Designing an antibody Fv against an archaeal SCP-2 family protein

The target, an SCP-2 sterol transfer family protein from a Candidatus Lokiarchaeota archaeon: MVDAELIKQLIELRDKEKREAKDALTLFGIYKELVKDIEEVKEELDDMDEIIIQNNYTDADFKYWVKLGNGKFDVGQGEASDPSVIMNADTETWSGLGSGDIDATSAYMAGDLSIEGNLQDAMAYGEVLDLIRDFIEDLEE

The starting Fv: VH: QVQLQESGPGLVAPSQSLSITCTVSGFSPSNAVDNWVRQPPGKGLEWLGMILADGSTFYNSALKSRLSISKDNSKSQVFLKMNSLHTDDTARYYCARSEGAPGLYWGQGTTLTVSS VL: DIVLTQSPASLSASVGETVTITCRASGNIYNSLAWYQQKQGKSPQLLVYYASRLADGVPSRFSGSGSGTQYSLKINSLQPDDFGSYYCQHMSNWQMTFGGGTKLEIK

Backbone model:
């Protein structure tokens, strides 16, 4: 069911020795395609109102946004016009969050991740990401 | 440097309610997260719950039905309430704060004894 | 709900020895693990966060390691000041849990 090319791209990104800020767009572009094949994620996206997450790098001139809900999952570079949540972190922290080496709650408590705006929307976003990562982890078994 | 001091009743009877106040002195950033943790005599640490800067609360799921955490930023105070006390609730109760750096700043704790 | 199981519950060792304390999680915790030291009658103090990062001011003879569900705190060259209790702690999804603790007694 899952496109074998998407799996290959995930493996290539995971195996990259030094992550760059723009790798977030590649990863979330893959997520956008993967969620079409993840029934549990599709059901969650159908059950939630649209939220807009703004992700900013504090140590690079790079920003991207994620829109999710109303049955959609989308990503783009730059600033969203009216984000529900603004998240700020440096490249090392974003890389750890993406790889699962750093938990978002722990990073927030340590001051490595700032979360501005609707905390419940940030939590809903985190839950969707967890579902996607669980699916990916099951494939790699 | 932040300082935390707990104050509470010391001794209460079973089935009554506990109310403990944590008074925070020193700087208090708007991103502070305050936790309650208890430690029964000679035993380990048990997290009770936390309150975030925006007032959102999260609780230990095993104790959630008996706990309430609130705060008053204008007085630099955080409150713990616990209902339906048992003798098993005898412990030292700590407040502990996270302020955008790894780890918690702990108060000295206050002892609660639940005894008839 | 993540459960943290520490072992051993108690440990005796001599000054100068190396000891290892382990913490097992009931599920993958993705390196979201901290270690605390609590001396008798005192509040806990942070040693390690993110499984392996040493907190400011902590001697380099302390180190953390592990991944997935298995984590360790290693203390090289034990000093008299190292006796006390040690706790692992997990934080994720706005929940905090502590391991049962390890009492370290210096001979």
């Amino acid at each position: 069911m899952v496109d074998a090319e998407l799996i290959k791209q995930l493996i290539e990104l995971r195996d990259k020795e030094k992550r760059e800020a723009k790798d977030a767009l590649t990863l979330f572009g893959i997520y956008k395609e993967l969620v079409k094949d993840i029934e549990e994620v599709k059901e969650e996206l159908d059950d939630m109102d649209e939220i807009i997450i703004q992700n900013n790098y504090t140590d690079a001139d790079f920003k991207y946004w994620v829109k999710l809900g109303n049955g959609k999952f989308d990503v783009g570079q730059g600033e969203a016009s009216d984000p529900s949540v603004i998240m700020n972190a440096d490249t090392e922290t974003w890389s750890g969050l993406g790889s699962g080496d750093i938990d978002a709650t722990s990073a927030y408590m340590a001051g490595d991740l700032s979360i501005e705006g609707n905390l419940q929307d940030a939590m809903a976003y985190g839950e969707v990401l967890d579902l996607i990562r669980d699916f990916i982890e099951d494939l790699e078994e | 440097q932040v300082q935390l001091q707990e104050s509470g009743p010391g001794l209460v009877a079973p089935s009554q309610s506990l109310s403990i106040t944590c008074t925070v002195s020193g700087f208090s950033p708007s991103n502070a997260v305050d936790n309650w943790v208890r430690q029964p005599p000679g035993k380990g640490l048990e997290w009770l719950g936390m309150i975030l800067a925006d007032g959102s609360t999260f609780y230990n799921s095993a104790l959630k039905s008996r706990l309430s955490i609130s705060k008053d930023n204008s007085k630099s105070q955080v409150f713990l309430k616990m209902n339906s006390l048992h003798t098993d609730d005898t412990a030292r109760y700590y407040c502990a704060r996270s302020e955008g750096a790894p780890g918690l700043y702990w108060g000295q704790g206050t002892t609660l004894t639940v005894s008839s | 709900d993540i459960v943290l199981t520490q072992s051993p519950a108690s440990l005796s060792a001599s000054v100068g020895e190396t000891v290892t304390i382990t913490c097992r999680a009931s599920g993958n915790i993705y390196n979201s693990l901290a270690w605390y030291q609590q001396k008798q009658g005192k509040s806990p103090q942070l040693l390690v966060y993110y499984a392996s990062r040493l907190a400011d001011g902590v001697p380099s003879r302390f180190s953390g390691s592990g991944s997935g569900t298995q984590y360790s705190l290693k203390i090289n060259s034990l000093q008299p000041d190292d006796f006390g209790s040690y706790y692992c702690q997990h934080m994720s999804n706005w929940q905090m849990t502590f391991g049962g603790g390890t009492k370290l007694e210096i001979k």

The site is largely helical. It includes the target's stretch from G100 to G111, with its exposed Y108 and M109, and the neighbouring L119 and M123. The charged D103, E127, D130 and R133 lie alongside. All structures and changes in binding described here are computed, and none has been checked by measurement.

Numbering runs sequentially along each chain. Binder residues are marked VH or VL, and unmarked residues belong to the target. Each variant is compared with the parent, the best design up to that point.

1. Is the VL M91Y variant a predicted improvement over the parent? Yes, and it becomes the new parent. In CDR-L3, the methionine rests against T105 and M109, and its backbone hydrogen bonds to S106. The tyrosine instead lies against S106 and M109. The other chain adjusts too: VH N31 gains a hydrogen bond to the M109 backbone, VH V33 shifts from M109 to Y108, and VH S98 and VH A101 lose hydrogen bonds. A broad ring with a polar tip may suit this partly polar surface, though the gain could also come from the wider rearrangement.

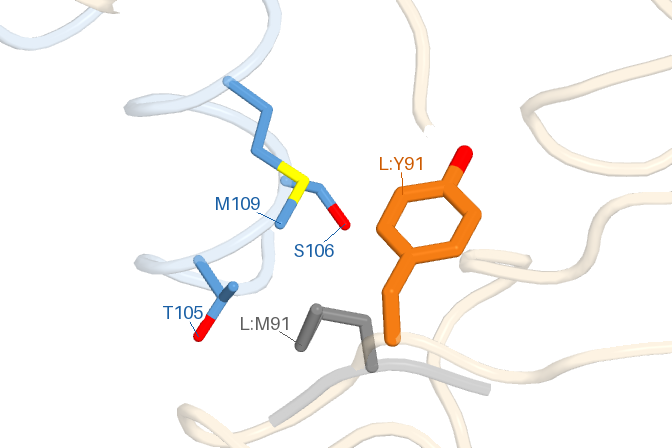
VL M91Y beside T105, S106 and M109, with the old side chain gray, the new one orange and target residues blue. Throughout, dashed lines are the polar contacts of just the one model drawn; the discussion ignores those that don't recur across predictions.

2. Would the VL Y91L variant be expected to bind better or worse than the parent? Worse, so the tyrosine stays. Leucine returns to the methionine's pattern, touching T105 and M109 with a backbone hydrogen bond to S106. Meanwhile VL Y30 and VL S92 both lose contact with D103. A purely nonpolar side chain here may support the surrounding loops less well.

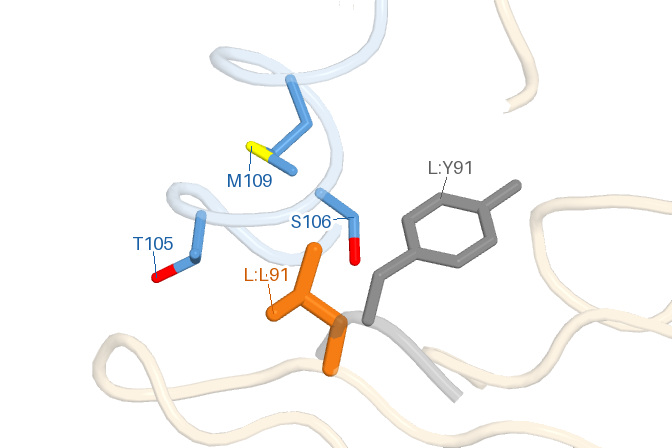
VL Y91L with the target's T105, S106 and M109.

3. What do VH N31M and VH A101E together do to the modelled strength of the complex? They weaken it, and both are dropped. In CDR-H1, the asparagine hydrogen bonds to the M109 backbone and touches G111, whereas methionine only grazes Y108 and M109. In CDR-H3, alanine and glutamate alike scarcely reach M109. The lost hydrogen bond or a charge without a partner could be responsible, but the pair cannot be separated.

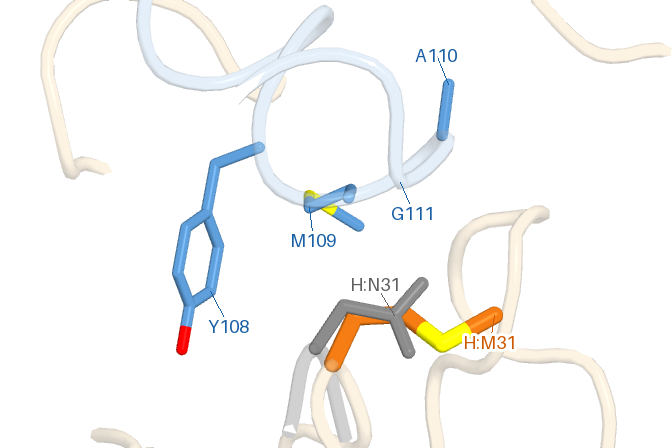
VH N31M near the target's Y108, M109, A110 and G111.

4. What does VL N93S do to predicted affinity? It lowers it, so the parent keeps asparagine. Both residues use their backbone, in CDR-L3, to hydrogen bond with D103 and T105. The contacts are unchanged and do not explain the decline.

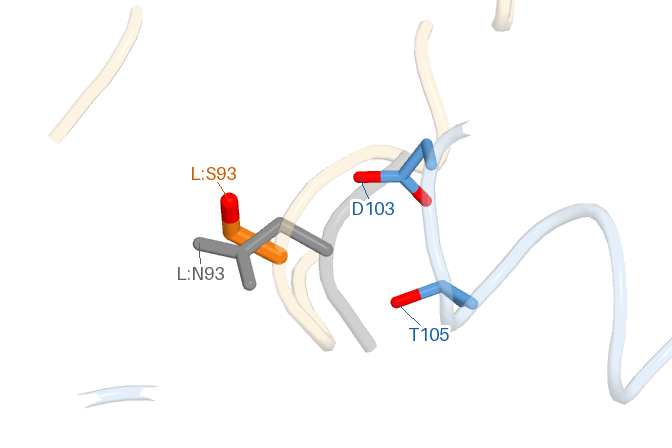
VL N93S with the target's D103 and T105.

5. Should we expect VH F58V with VL Y30K to boost binding? Yes, a boost is predicted, and both are carried forward. In CDR-L1, the tyrosine only leans on D103. Lysine keeps that contact, reaches G100 and forms a salt bridge with D130, although it also comes near the positive R133. In CDR-H2, valine retains the phenylalanine's contact with M123 but gives up L119, and the backbone of neighbouring VH T57 gains a hydrogen bond to Q120. A positive charge plausibly suits the acidic patch, but neither substitution can take sole credit.

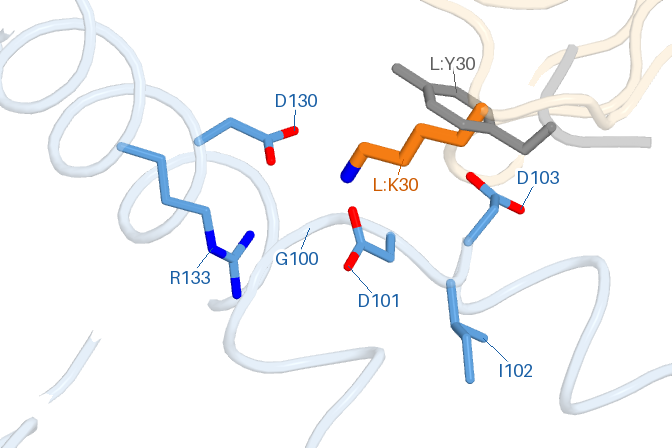
VL Y30K among the target's G100 to D103, D130 and R133.

6. Do VL S32K and VL S92T make the Fv bind better in the model? No, it binds worse, and both serines stay. VL S32, in CDR-L1, touches D103 and hydrogen bonds to S106; lysine keeps only the D103 contact and forms no salt bridge. VL S92, in CDR-L3, hydrogen bonds to D103, while threonine hardly meets it. VL K30 also loses its hold on D103. The extra bulk may disturb a close polar fit, though either substitution could be the cause.

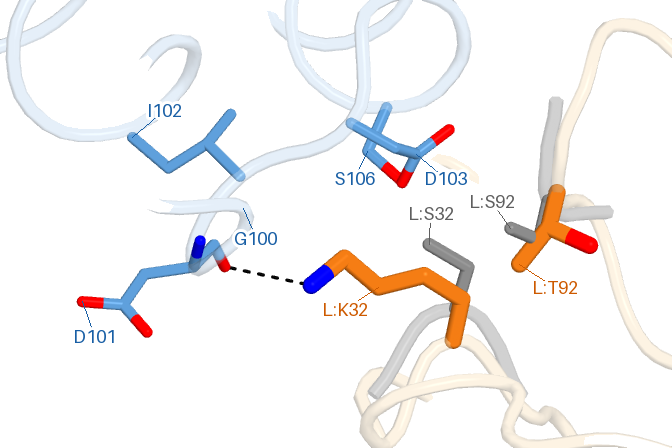
VL S32K and VL S92T, with the target's G100 to D103 and S106.

7. Is the variant with VL K30Y and VL W94N a predicted improvement? No, it is a large step backward and is discarded. In the parent, the lysine pairs with D130, and the CDR-L3 tryptophan sits against A104, T105, Y108, I115, L119 and M123. The variant gives no reliable binding arrangement, so its contacts are unknown. Tyrosine at VL 30 appears in earlier parents, which casts suspicion on putting a small polar asparagine into this hydrophobic pocket, but that substitution is not tested alone.

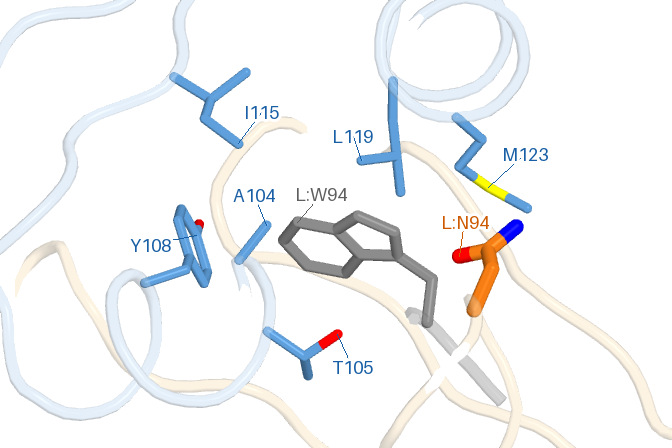
VL W94N laid onto the parent's pose, with the target's A104, T105, Y108, I115, L119 and M123.

8. Would the variant with VH V58A and VL Y91N be expected to bind better or worse? Neither; it is about the same, and the parent stands. Alanine loses the valine's contact with M123. Asparagine touches S106 and M109 as tyrosine does, and adds a hydrogen bond to S106. Elsewhere, VH S98 replaces VH N31 as partner to the M109 backbone, VH S56 bonds to Q120, and some packing on Y108 is lost. Gains and losses may cancel, and a ring at VL 91 seems dispensable in this combination.

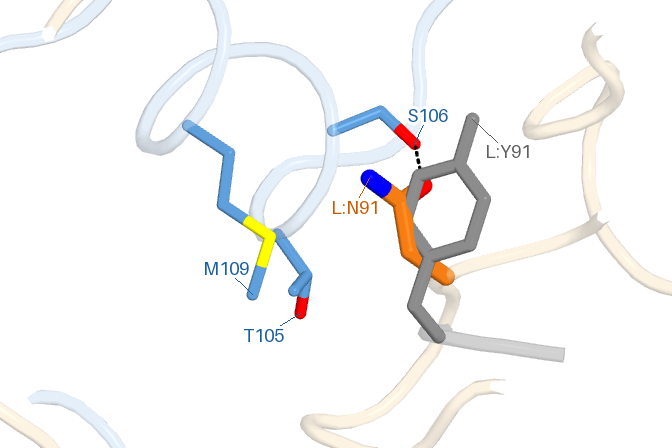
VL Y91N with the target's T105, S106 and M109.

9. What does VL W94F do to the computed strength of the complex? It strengthens it, giving a new parent. Phenylalanine touches the same pocket residues as tryptophan and keeps the backbone hydrogen bond to T105. The differences lie elsewhere: VL K30 gains a salt bridge with D103, VL S32 hydrogen bonds to D103, and VH P102 settles against M109. The smaller ring may fill the pocket while letting the other loops seat more snugly.

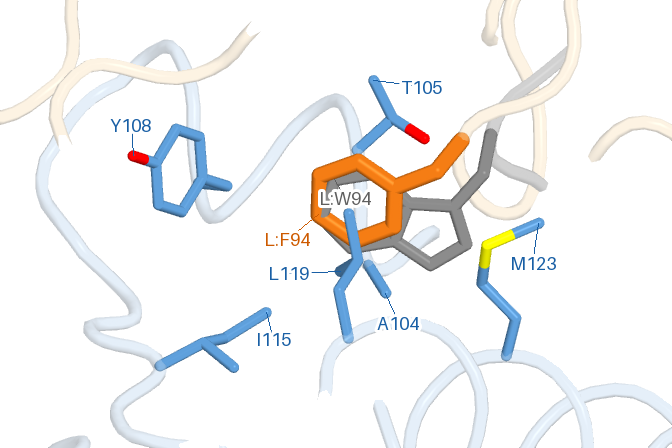
VL W94F with the target's A104, T105, Y108, I115, L119 and M123.

10. What does VL K30D do to predicted affinity? It lowers it, so lysine is retained. The salt bridges with D103 and D130 disappear, along with the G100 contact, and the aspartate is left near the like charge of D130. Despite the nearby R133, this patch appears to favor a long, positive side chain.

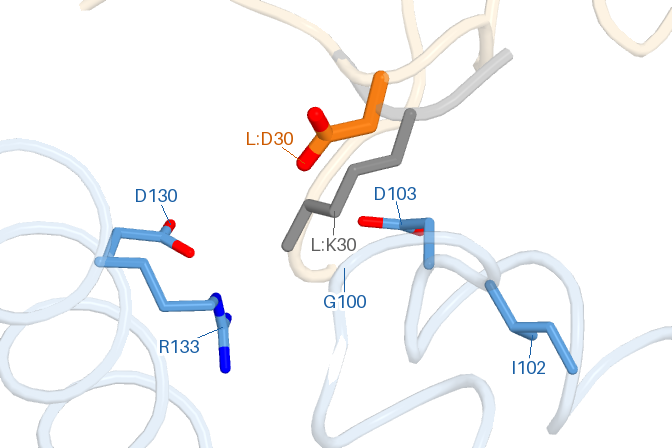
VL K30D near the target's G100, I102, D103, D130 and R133.

11. Should we expect VL N93V to boost binding? No, expect a decline; the parent is unchanged. In this parent, the asparagine bonds to the M123 backbone as well as using its own backbone to reach D103 and T105. Valine keeps only the T105 bond. VL K30 also loses its salt bridge with D103, and VL F94 and VL Q95 lose some packing. Since serine is also predicted to be worse, the length and amide group of asparagine may help position this loop.

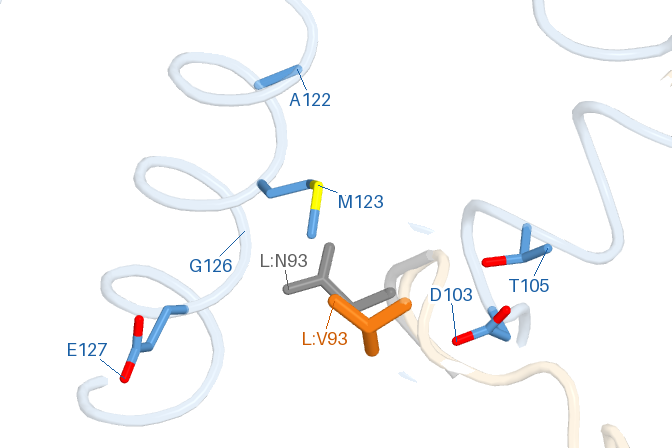
VL N93V with the target's D103, T105, A122, M123, G126 and E127.

12. Does VH G100D make the Fv bind better in the model? No, binding stays about the same, and glycine is kept. This CDR-H3 glycine makes a backbone-to-backbone hydrogen bond with M109, which the aspartate only brushes. That bond appears to add little on its own.

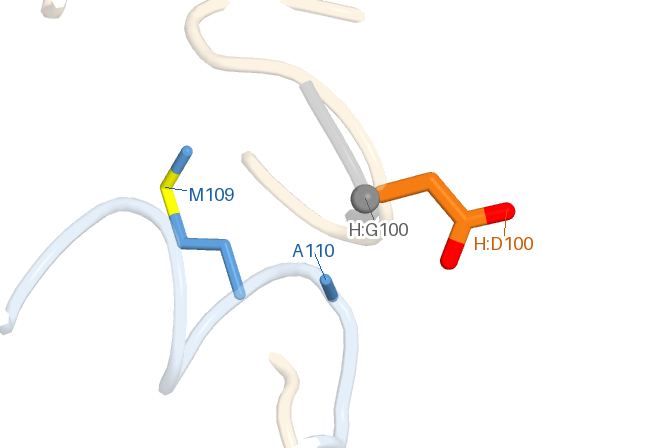
VH G100D beside the target's M109 and A110.

13. Is the VL S32D variant a predicted improvement? No, it is on par, and serine remains. Aspartate preserves the hydrogen bond to S106 and still touches D103, but trades a hydrogen bond with D103 for a close like charge. Keeping the S106 bond with a compact side chain may be what matters, though the contacts do not show why the repulsion is tolerated.

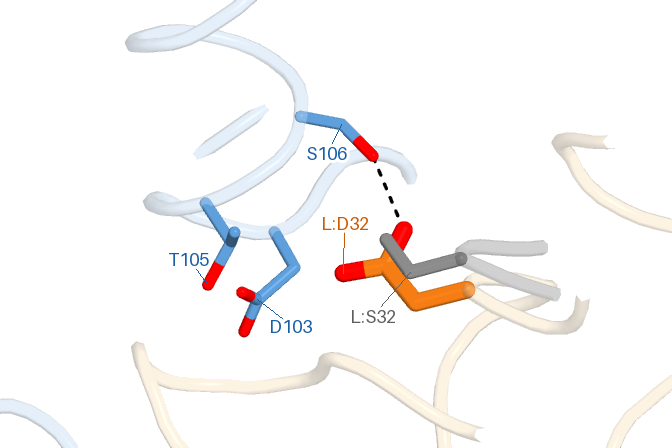
VL S32D with the target's D103, T105 and S106.

14. Would the VH S30M variant be expected to bind better or worse? About the same, so it is not adopted. Serine and methionine both hydrogen bond to Y108 through their CDR-H1 backbone. The longer side chain finds no new contact, which probably accounts for the tie.

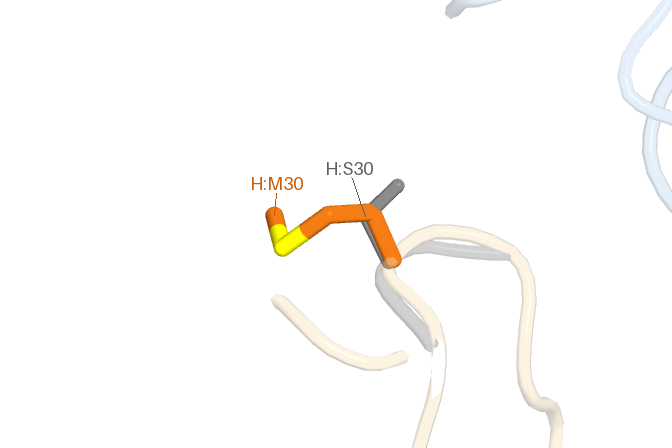
VH S30M, with no target residue close enough to be drawn.

The best design overall is variant 9, which carries VH F58V with VL Y30K, M91Y and W94F. It is predicted to bind far better than the starting Fv, and its interface is modelled with confidence.

Its sequence: VH: QVQLQESGPGLVAPSQSLSITCTVSGFSPSNAVDNWVRQPPGKGLEWLGMILADGSTVYNSALKSRLSISKDNSKSQVFLKMNSLHTDDTARYYCARSEGAPGLYWGQGTTLTVSS VL: DIVLTQSPASLSASVGETVTITCRASGNIKNSLAWYQQKQGKSPQLLVYYASRLADGVPSRFSGSGSGTQYSLKINSLQPDDFGSYYCQHYSNFQMTFGGGTKLEIK

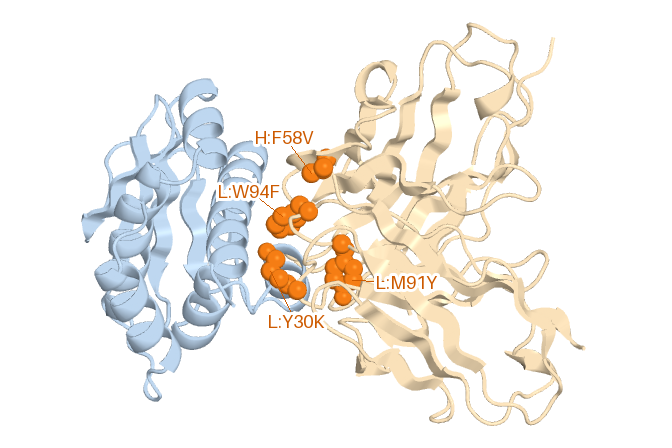
The whole final complex, with the target pale blue, the binder pale orange and side chains that differ from the start as orange spheres.

The predictions favor an interface centred on CDR-L3 and CDR-L1. VL 94 wants an aromatic ring in the pocket lined by Y108, I115, L119 and M123, with phenylalanine ahead of tryptophan. VL 93 favors asparagine, and VL 30 favors lysine facing D103 and D130. At VL 91, over M109, tyrosine does better than methionine or leucine, while asparagine is tolerated alongside VH V58A. Small polar residues appear to suit VL 32 and VL 92, next to S106 and D103. The VH loops supply supporting contacts to Y108, M109, L119 and M123, with some freedom at VH 30 and VH 100.

The predictions argue against aspartate at VL 30 and against serine or valine at VL 93. On the less specific evidence of paired substitutions, they also discourage a small polar residue at VL 94, extra bulk at VL 32 and VL 92, and VH N31M combined with VH A101E.